# Mutations in a nanobody against a DUF86 domain-containing protein

The target was a DUF86 domain-containing protein from Gammaproteobacteria: MLTLNLTRAVQLCVDTGAHLVTATLFPPPDTMGQTFDILMEAGIIHADLAGRMKKAVGFRNLAIHNGDAINWSIVYAIAQHHLTDFEDFAKAVVALL

The starting nanobody, numbered sequentially along its chain, was: QVQLQESGGGLVQAGGSLRLSCAASGRTDSIIVMGWFRQAPGTEREFVAAISIRGGSAYYADSVKGRFTISIDKAKNTVYLQMNSLKPEDTAVYYCAATVLTDNGRLVKYWGQGTQVTVSS

Structure prediction before any mutation:
Amino acid sequence: MLTLNLTRAVQLCVDTGAHLVTATLFPPPDTMGQTFDILMEAGIIHADLAGRMKKAVGFRNLAIHNGDAINWSIVYAIAQHHLTDFEDFAKAVVALL
Amino acid sequence: QVQLQESGGGLVQAGGSLRLSCAASGRTDSIIVMGWFRQAPGTEREFVAAISIRGGSAYYADSVKGRFTISIDKAKNTVYLQMNSLKPEDTAVYYCAATVLTDNGRLVKYWGQGTQVTVSS
């Protein structure tokens, strides 16, 4: 349940960010992390938030590495350190939607 | 309340060069991105290049990488597209575009009227 909800939260942020990228004239991003770099370059989010979101995506990818096994210690770390990052991202972009 | 004026289009032989300009006027201090799109007859408008005003980072379509360079003169609110090694498939109407982030937190796009680029064999 935690892993599913966290994956959904990351995916929603990435999907929302990709939508905003198309609104900025930039090309569709090739990676989840690139989405946040583009939003930072456009001035939509601050560099600190972009960095935090990229780390959250990176940890999410590590947590589901190998496709067959979930690293629960990484899932727990994401839940402890990055939940507010998803909220901060939503706050930063909700007015733009 | 942004107006975009393109210039520099025309006819050029394959292998040649053109430089497009797009001057922005009006409430230009809210522009966050400027870029170029193109549309050939019977096709959809396609992305060519864009540049962030704040950071200066440039992004290009794969079809033009290494041949086209986007740049900006912030003092003039003008974006340029240097097009080198032109090919017949680059023939299109080129549209300047700008994205504005309004004080109300909205993203609004503005488009120029387009300038014709024709590359002959």
């Amino acid at each position: 349940m935690l892993t599913l909800n966290l994956t959904r939260a990351v995916q929603l942020c990435v999907d929302t960010g990709a939508h905003l990228v198309t609104a900025t004239l930039f090309p569709p991003p090739d990676t989840m992390g690139q989405t946040f770099d583009i939003l930072m370059e456009a001035g939509i989010i601050h560099a600190d938030l972009a960095g935090r979101m990229k780390k959250a995506v990176g940890f999410r990818n590590l947590a589901i590495h190998n496709g067959d096994a979930i690293n629960w210690s990484i899932v727990y770390a994401i839940a402890q350190h990055h939940l507010t990052d998803f909220e901060d991202f939503a706050k930063a972009v909700v007015a733009l939607l | 309340q942004v107006q975009l004026q393109e210039s520099g289009g025309g006819l050029v032989q394959a292998g040649g060069s053109l430089r497009l300009s797009c001057a922005a006027s009006g409430r230009t201090d809210s522009i966050i991105v400027m870029g170029w799109f193109r549309q050939a007859p019977g096709t959809e408008r396609e992305f060519v290049a864009a540049i962030s005003i704040r950071g200066g980072s440039a992004y290009y379509a794969d079809s033009v990488k290494g041949r086209f360079t986007i740049s900006i003169d912030k003092a003039k609110n003008t974006v340029y597209l240097q097009m080198n090694s032109l090919k017949p498939e680059d023939t299109a109407v080129y549209y300047c575009a700008a994205t504005v982030l309004t004080d109300n937190g909205r993203l609004v796009k503005y488009w120029g009227q387009g300038t014709q680029v024709t590359v002959s064999s």

All structures and outcomes were predicted by computation, and none was measured.

1. Glutamate in place of Leu107, in CDR3, was predicted to be damaging. Leucine had rested against the target's helical Ala23, and the mutant could not be placed reliably. A carboxylate was probably a poor partner for alanine's methyl group. The starting design remained the parent sequence.

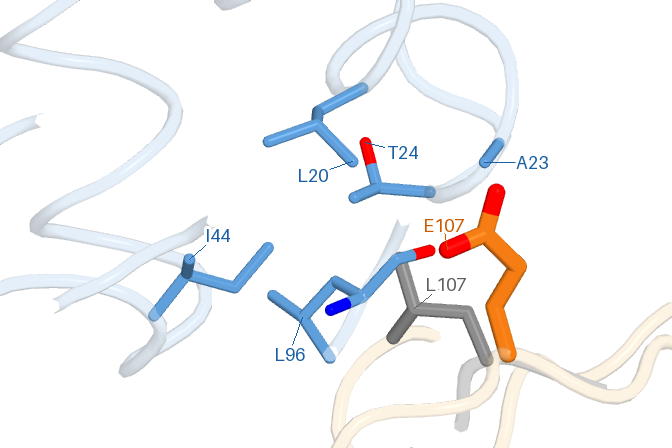
Glutamate (orange) in place of Leu107 (gray), laid onto the parent's pose, with target residues including Ala23 and Thr24 in blue. In every panel, a dashed line is a polar contact in that particular model; some don't hold up in repeat predictions, and the text doesn't count them.

2. Glycine in place of Ser52, in CDR2, was predicted to be tolerated. Serine had contacted the target's Phe26 and hydrogen-bonded to its Glu41, whereas glycine only grazed both. The hydroxyl apparently contributed little net benefit, but removing it brought no gain, and the parent sequence was kept.

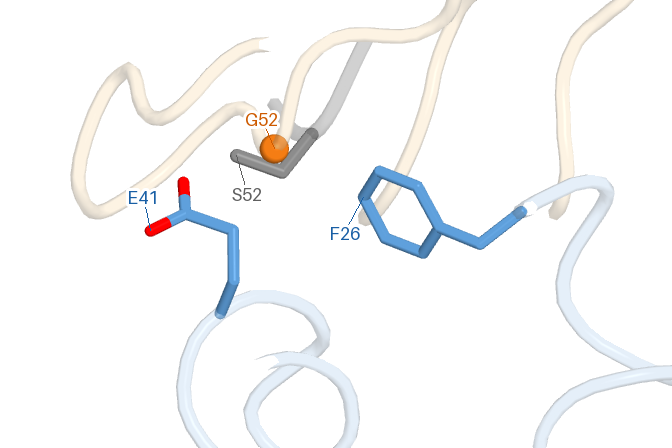
Glycine in place of Ser52, with the target's Phe26 and Glu41.

3. Asparagine in place of Lys109, in CDR3, was predicted to be advantageous. Lysine had hydrogen-bonded to the backbone of the target's Thr22 and lain against Ala23 and Leu25; asparagine bonded to the Ala23 backbone and still touched Leu25. The binder's Thr99 gained a hydrogen bond to the Leu25 backbone, its Leu107 met Thr24 and its Trp111 met Leu25, although its Ala50 left Phe26. The shorter, neutral side chain may have let CDR3 settle closer to this target loop. This design became the parent sequence.

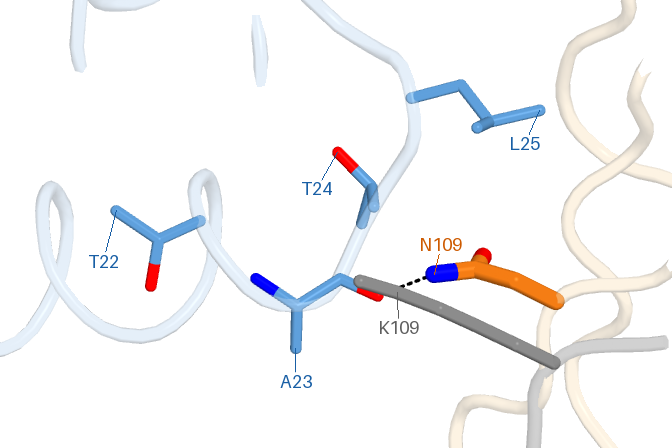
Asparagine in place of Lys109, with target residues Thr22 to Leu25.

4. A design with tyrosine in place of Ile32, isoleucine in place of Arg54 and lysine in place of Asn109 was predicted to be severely damaging. Ile32 in CDR1 had touched the target's Ala42, and Arg54 in CDR2 its Gly43, while the third mutation reversed the previous change. No dependable complex emerged, and the loss could not be assigned to any one mutation.

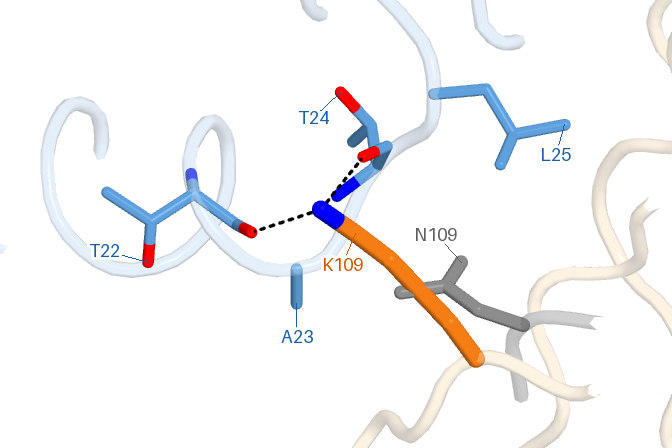
Lysine in place of Asn109, with target residues Thr22 to Leu25.

5. Aspartate in place of Gly56, in CDR2, was predicted to be damaging. Both residues only brushed the target's Glu41, but the binder's Ser52 lost a hydrogen bond to the Glu41 backbone. Repulsion between neighbouring carboxylates may have disturbed the loop.

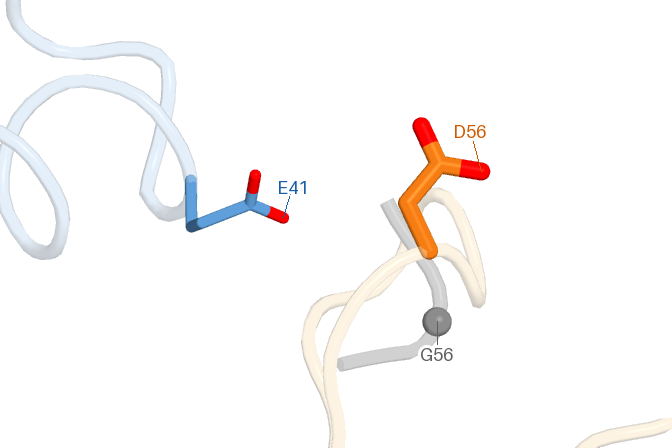
Aspartate in place of Gly56, with the target's Glu41.

6. With leucine in place of Ile32, the predicted effect was strongly damaging. Isoleucine had lain against the target's Ala42, and the mutant had no well-defined binding position. Since the two side chains are similarly hydrophobic, the shifted branch point probably mattered in this parent sequence.

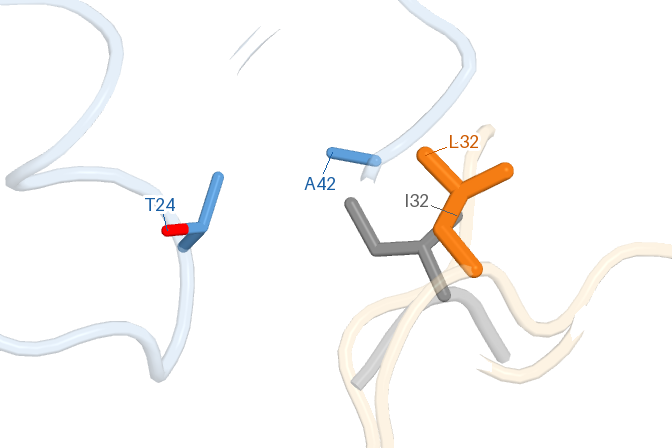
Leucine in place of Ile32, with the target's Thr24 and Ala42.

7. Aspartate in place of Asn109 was predicted to be severely damaging. Asparagine had hydrogen-bonded to the backbone of the target's Ala23; aspartate yielded no reliable arrangement. Although similar in shape, a carboxylate cannot donate a hydrogen bond to a backbone carbonyl as asparagine and lysine can, which may explain the difference.

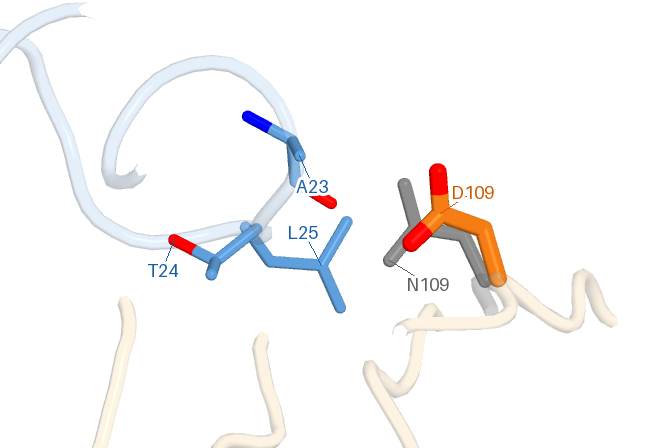
Aspartate in place of Asn109, overlaid on the parent's pose, with the target's Ala23, Thr24 and Leu25.

8. Together, valine in place of Gly55, asparagine in place of Tyr59 and proline in place of Thr99 were predicted to be highly damaging. Gly55 had scarcely reached the target, but Tyr59 in CDR2 had covered its Phe26, Pro27 and Ile38, and Thr99 had bonded to its Leu25 backbone. The mutant's placement was uncertain. Losing either the aromatic ring or the hydrogen bond could have been costly, but the effects were not separated.

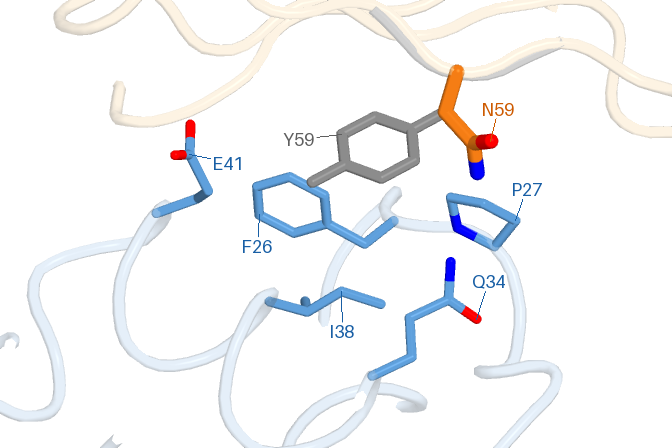
Asparagine in place of Tyr59, overlaid on the parent's pose, with target residues including Phe26, Pro27 and Ile38.

9. Tyrosine in place of Ser52 was predicted to be severely damaging. Serine had fitted against the target's Phe26 while bonding to the side chain and backbone of Glu41. Tyrosine gave no credible complex. Given that glycine had been tolerated, crowding was a likelier cause than lost hydrogen bonds.

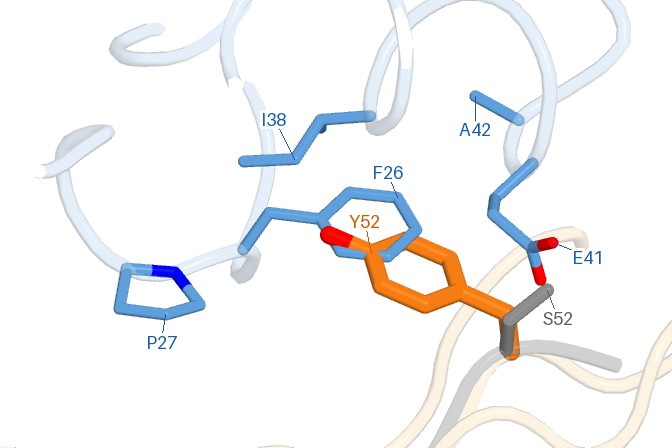
Tyrosine in place of Ser52, overlaid on the parent's pose, with target residues including Phe26 and Glu41.

10. Isoleucine in place of Thr99, in CDR3, had a strongly damaging predicted effect. Threonine had contacted the target's Thr24 and Leu25 and hydrogen-bonded to the latter's backbone. The mutant could not be positioned with confidence. Isoleucine is also β-branched, so its extra bulk or missing hydroxyl was probably responsible.

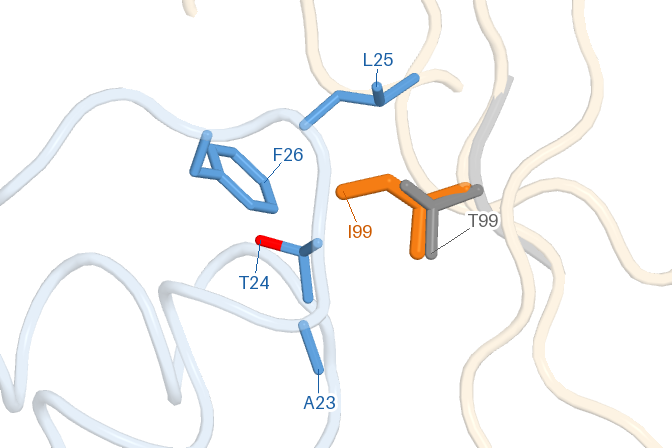
Isoleucine in place of Thr99, overlaid on the parent's pose, with target residues Ala23 to Phe26.

11. Asparagine in place of Leu107 was predicted to be highly damaging. Leucine had leaned on the target's Ala23 and Thr24, and its replacement left the binding geometry unresolved. Because a neutral amide had now fared poorly, as glutamate had, the position appeared to need nonpolar surface.

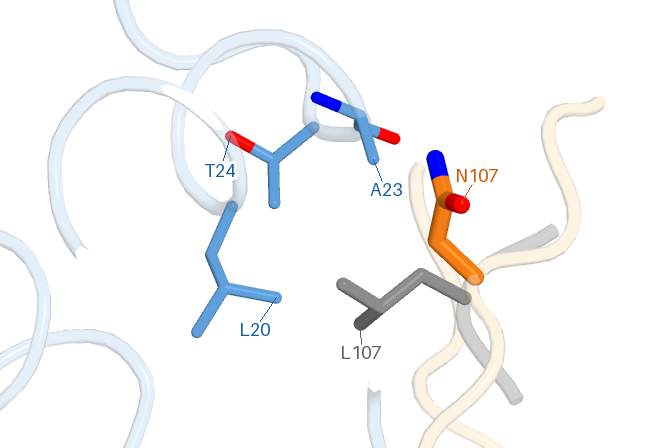
Asparagine in place of Leu107, overlaid on the parent's pose, with the target's Leu20, Ala23 and Thr24.

12. In the CDR3 base, valine in place of Ala97 was predicted to be severely damaging. Alanine had been one of several binder residues around the target's Leu25, and valine produced no trustworthy fit. Two additional methyl groups may have taken up the space that Leu25 needed.

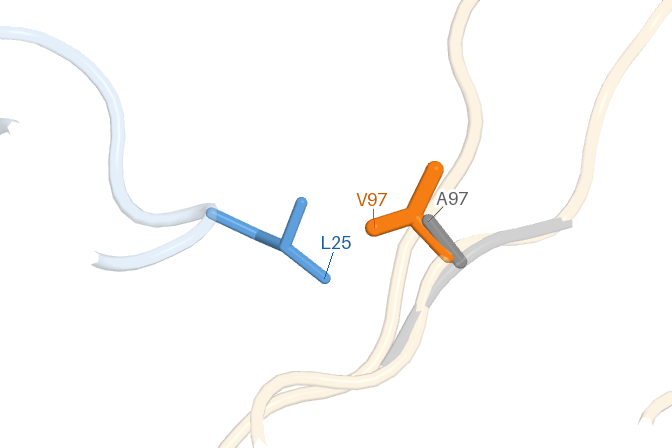
Valine in place of Ala97, overlaid on the parent's pose, with the target's Leu25.

13. The combination of leucine in place of Ile32, glycine in place of Ser52 and tyrosine in place of Gly55 was predicted to be advantageous over the parent sequence, still design 3. Where Gly55 had only skimmed the target's Glu41, tyrosine lay against helical Met40 and Glu41. Leu32 and Gly52 made only glancing contacts. The binder's Val33 gained contact with Ala42 and its Ala50 with Phe26, and its Gly56 backbone bonded to Glu41, while its Thr99 and Leu107 lost packing against Leu25 and Thr24, respectively. The new ring plausibly helped, perhaps with glycine letting CDR2 adjust, but it was never tested alone. Leu32 had been damaging by itself, so its effect evidently depended on context. All three mutations were carried forward.

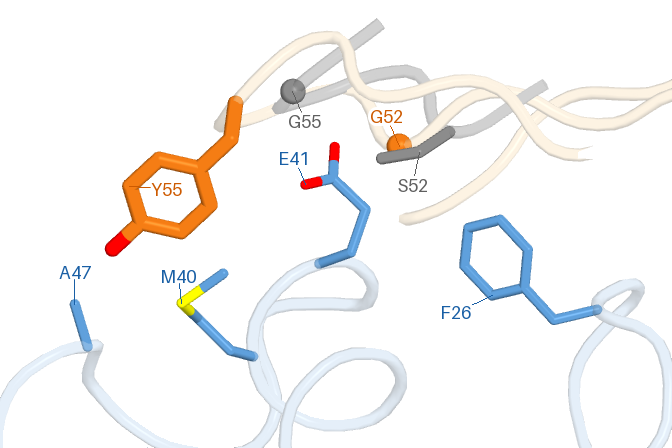
Glycine in place of Ser52 and tyrosine in place of Gly55, with target residues including Phe26, Met40 and Glu41.

14. Lysine in place of Tyr55 was predicted to be strongly damaging. It kept contact with the target's Glu41 but not Met40, and the binder's Gly56 lost its backbone hydrogen bond to Glu41. Even beside an acidic residue, a flexible positive side chain seemed a poor substitute for a broad ring against methionine.

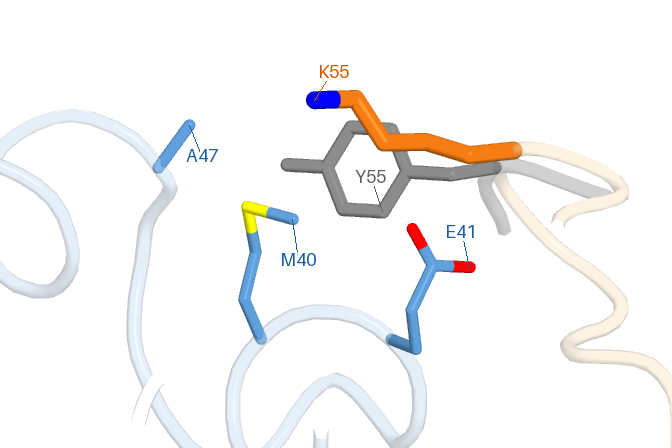
Lysine in place of Tyr55, with the target's Met40, Glu41 and Ala47.

15. With leucine in place of Arg54, the predicted effect was advantageous. Arginine had lightly touched the target's His46, and leucine was equally marginal against Gly43. The binder's Ala50 gained contact with Leu25 and its Tyr59 a hydrogen bond to Glu41, while its Gly56 and Ser57 lost their bonds to that glutamate. These exchanges did not clearly explain the gain. The design became the parent sequence.

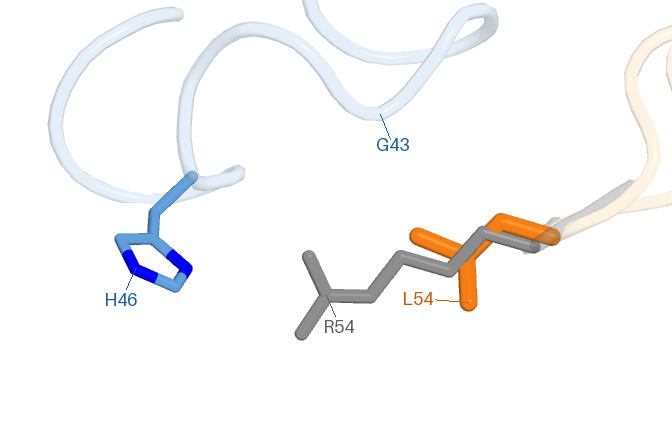
Leucine in place of Arg54, with the target's Gly43 and His46.

16. Arginine in place of Leu107 was predicted to be severely damaging. It exchanged leucine's contact with the target's Ala23 for hydrogen bonds to the backbone of Ala42 and Gly43. The binder's Tyr55, Ser57 and Tyr59 gained interactions, but its Val33 left Ala42, its Ala50 left Leu25, and Tyr59 lost its bond to Glu41. The new polar bonds apparently did not repay the lost nonpolar packing.

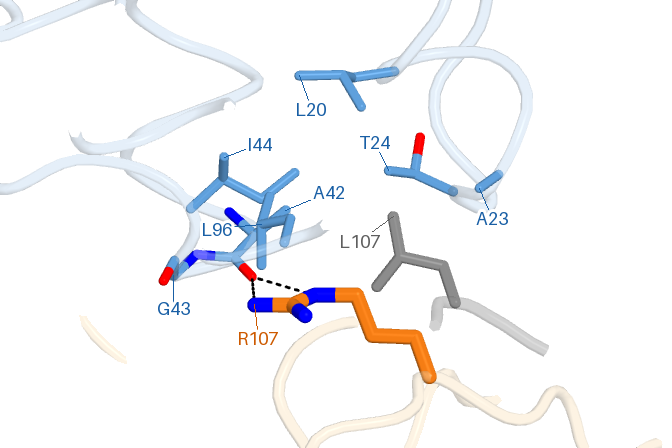
Arginine in place of Leu107, with target residues including Ala23, Ala42 and Gly43.

The best overall was design 15, carrying Leu32, Gly52, Leu54, Tyr55 and Asn109: QVQLQESGGGLVQAGGSLRLSCAASGRTDSILVMGWFRQAPGTEREFVAAIGILYGSAYYADSVKGRFTISIDKAKNTVYLQMNSLKPEDTAVYYCAATVLTDNGRLVNYWGQGTQVTVSS

It was predicted to be far better than the starting design, and its interface was modelled with moderate confidence.

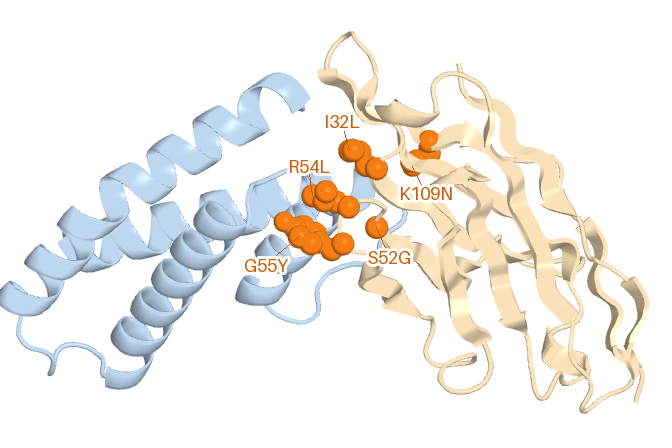
The final complex, with the target pale blue, the binder pale orange and side chains differing from the start as orange spheres.

The predictions favored a binder that surrounded the target's Leu25, Phe26 and Pro27 loop with nonpolar and aromatic side chains, supplied by Val33, Ala50, Tyr59, Ala97 and the framework's Phe37 and Phe47. In CDR3 they favored a small residue at 97, leucine at 107 against the target's Ala23, and compact hydrogen-bond donors, Thr99 and Asn109, facing the target backbone. In CDR2 they favored an aromatic ring at 55 against the target's Met40 and Glu41, in the company of Gly52 and CDR1's Leu32, and leucine over arginine at 54. They disfavored added bulk at 52, 97 and 99, negative charge at 56 and 109, lysine at 55, polar or charged residues at 107, and leucine at 32 as a lone mutation.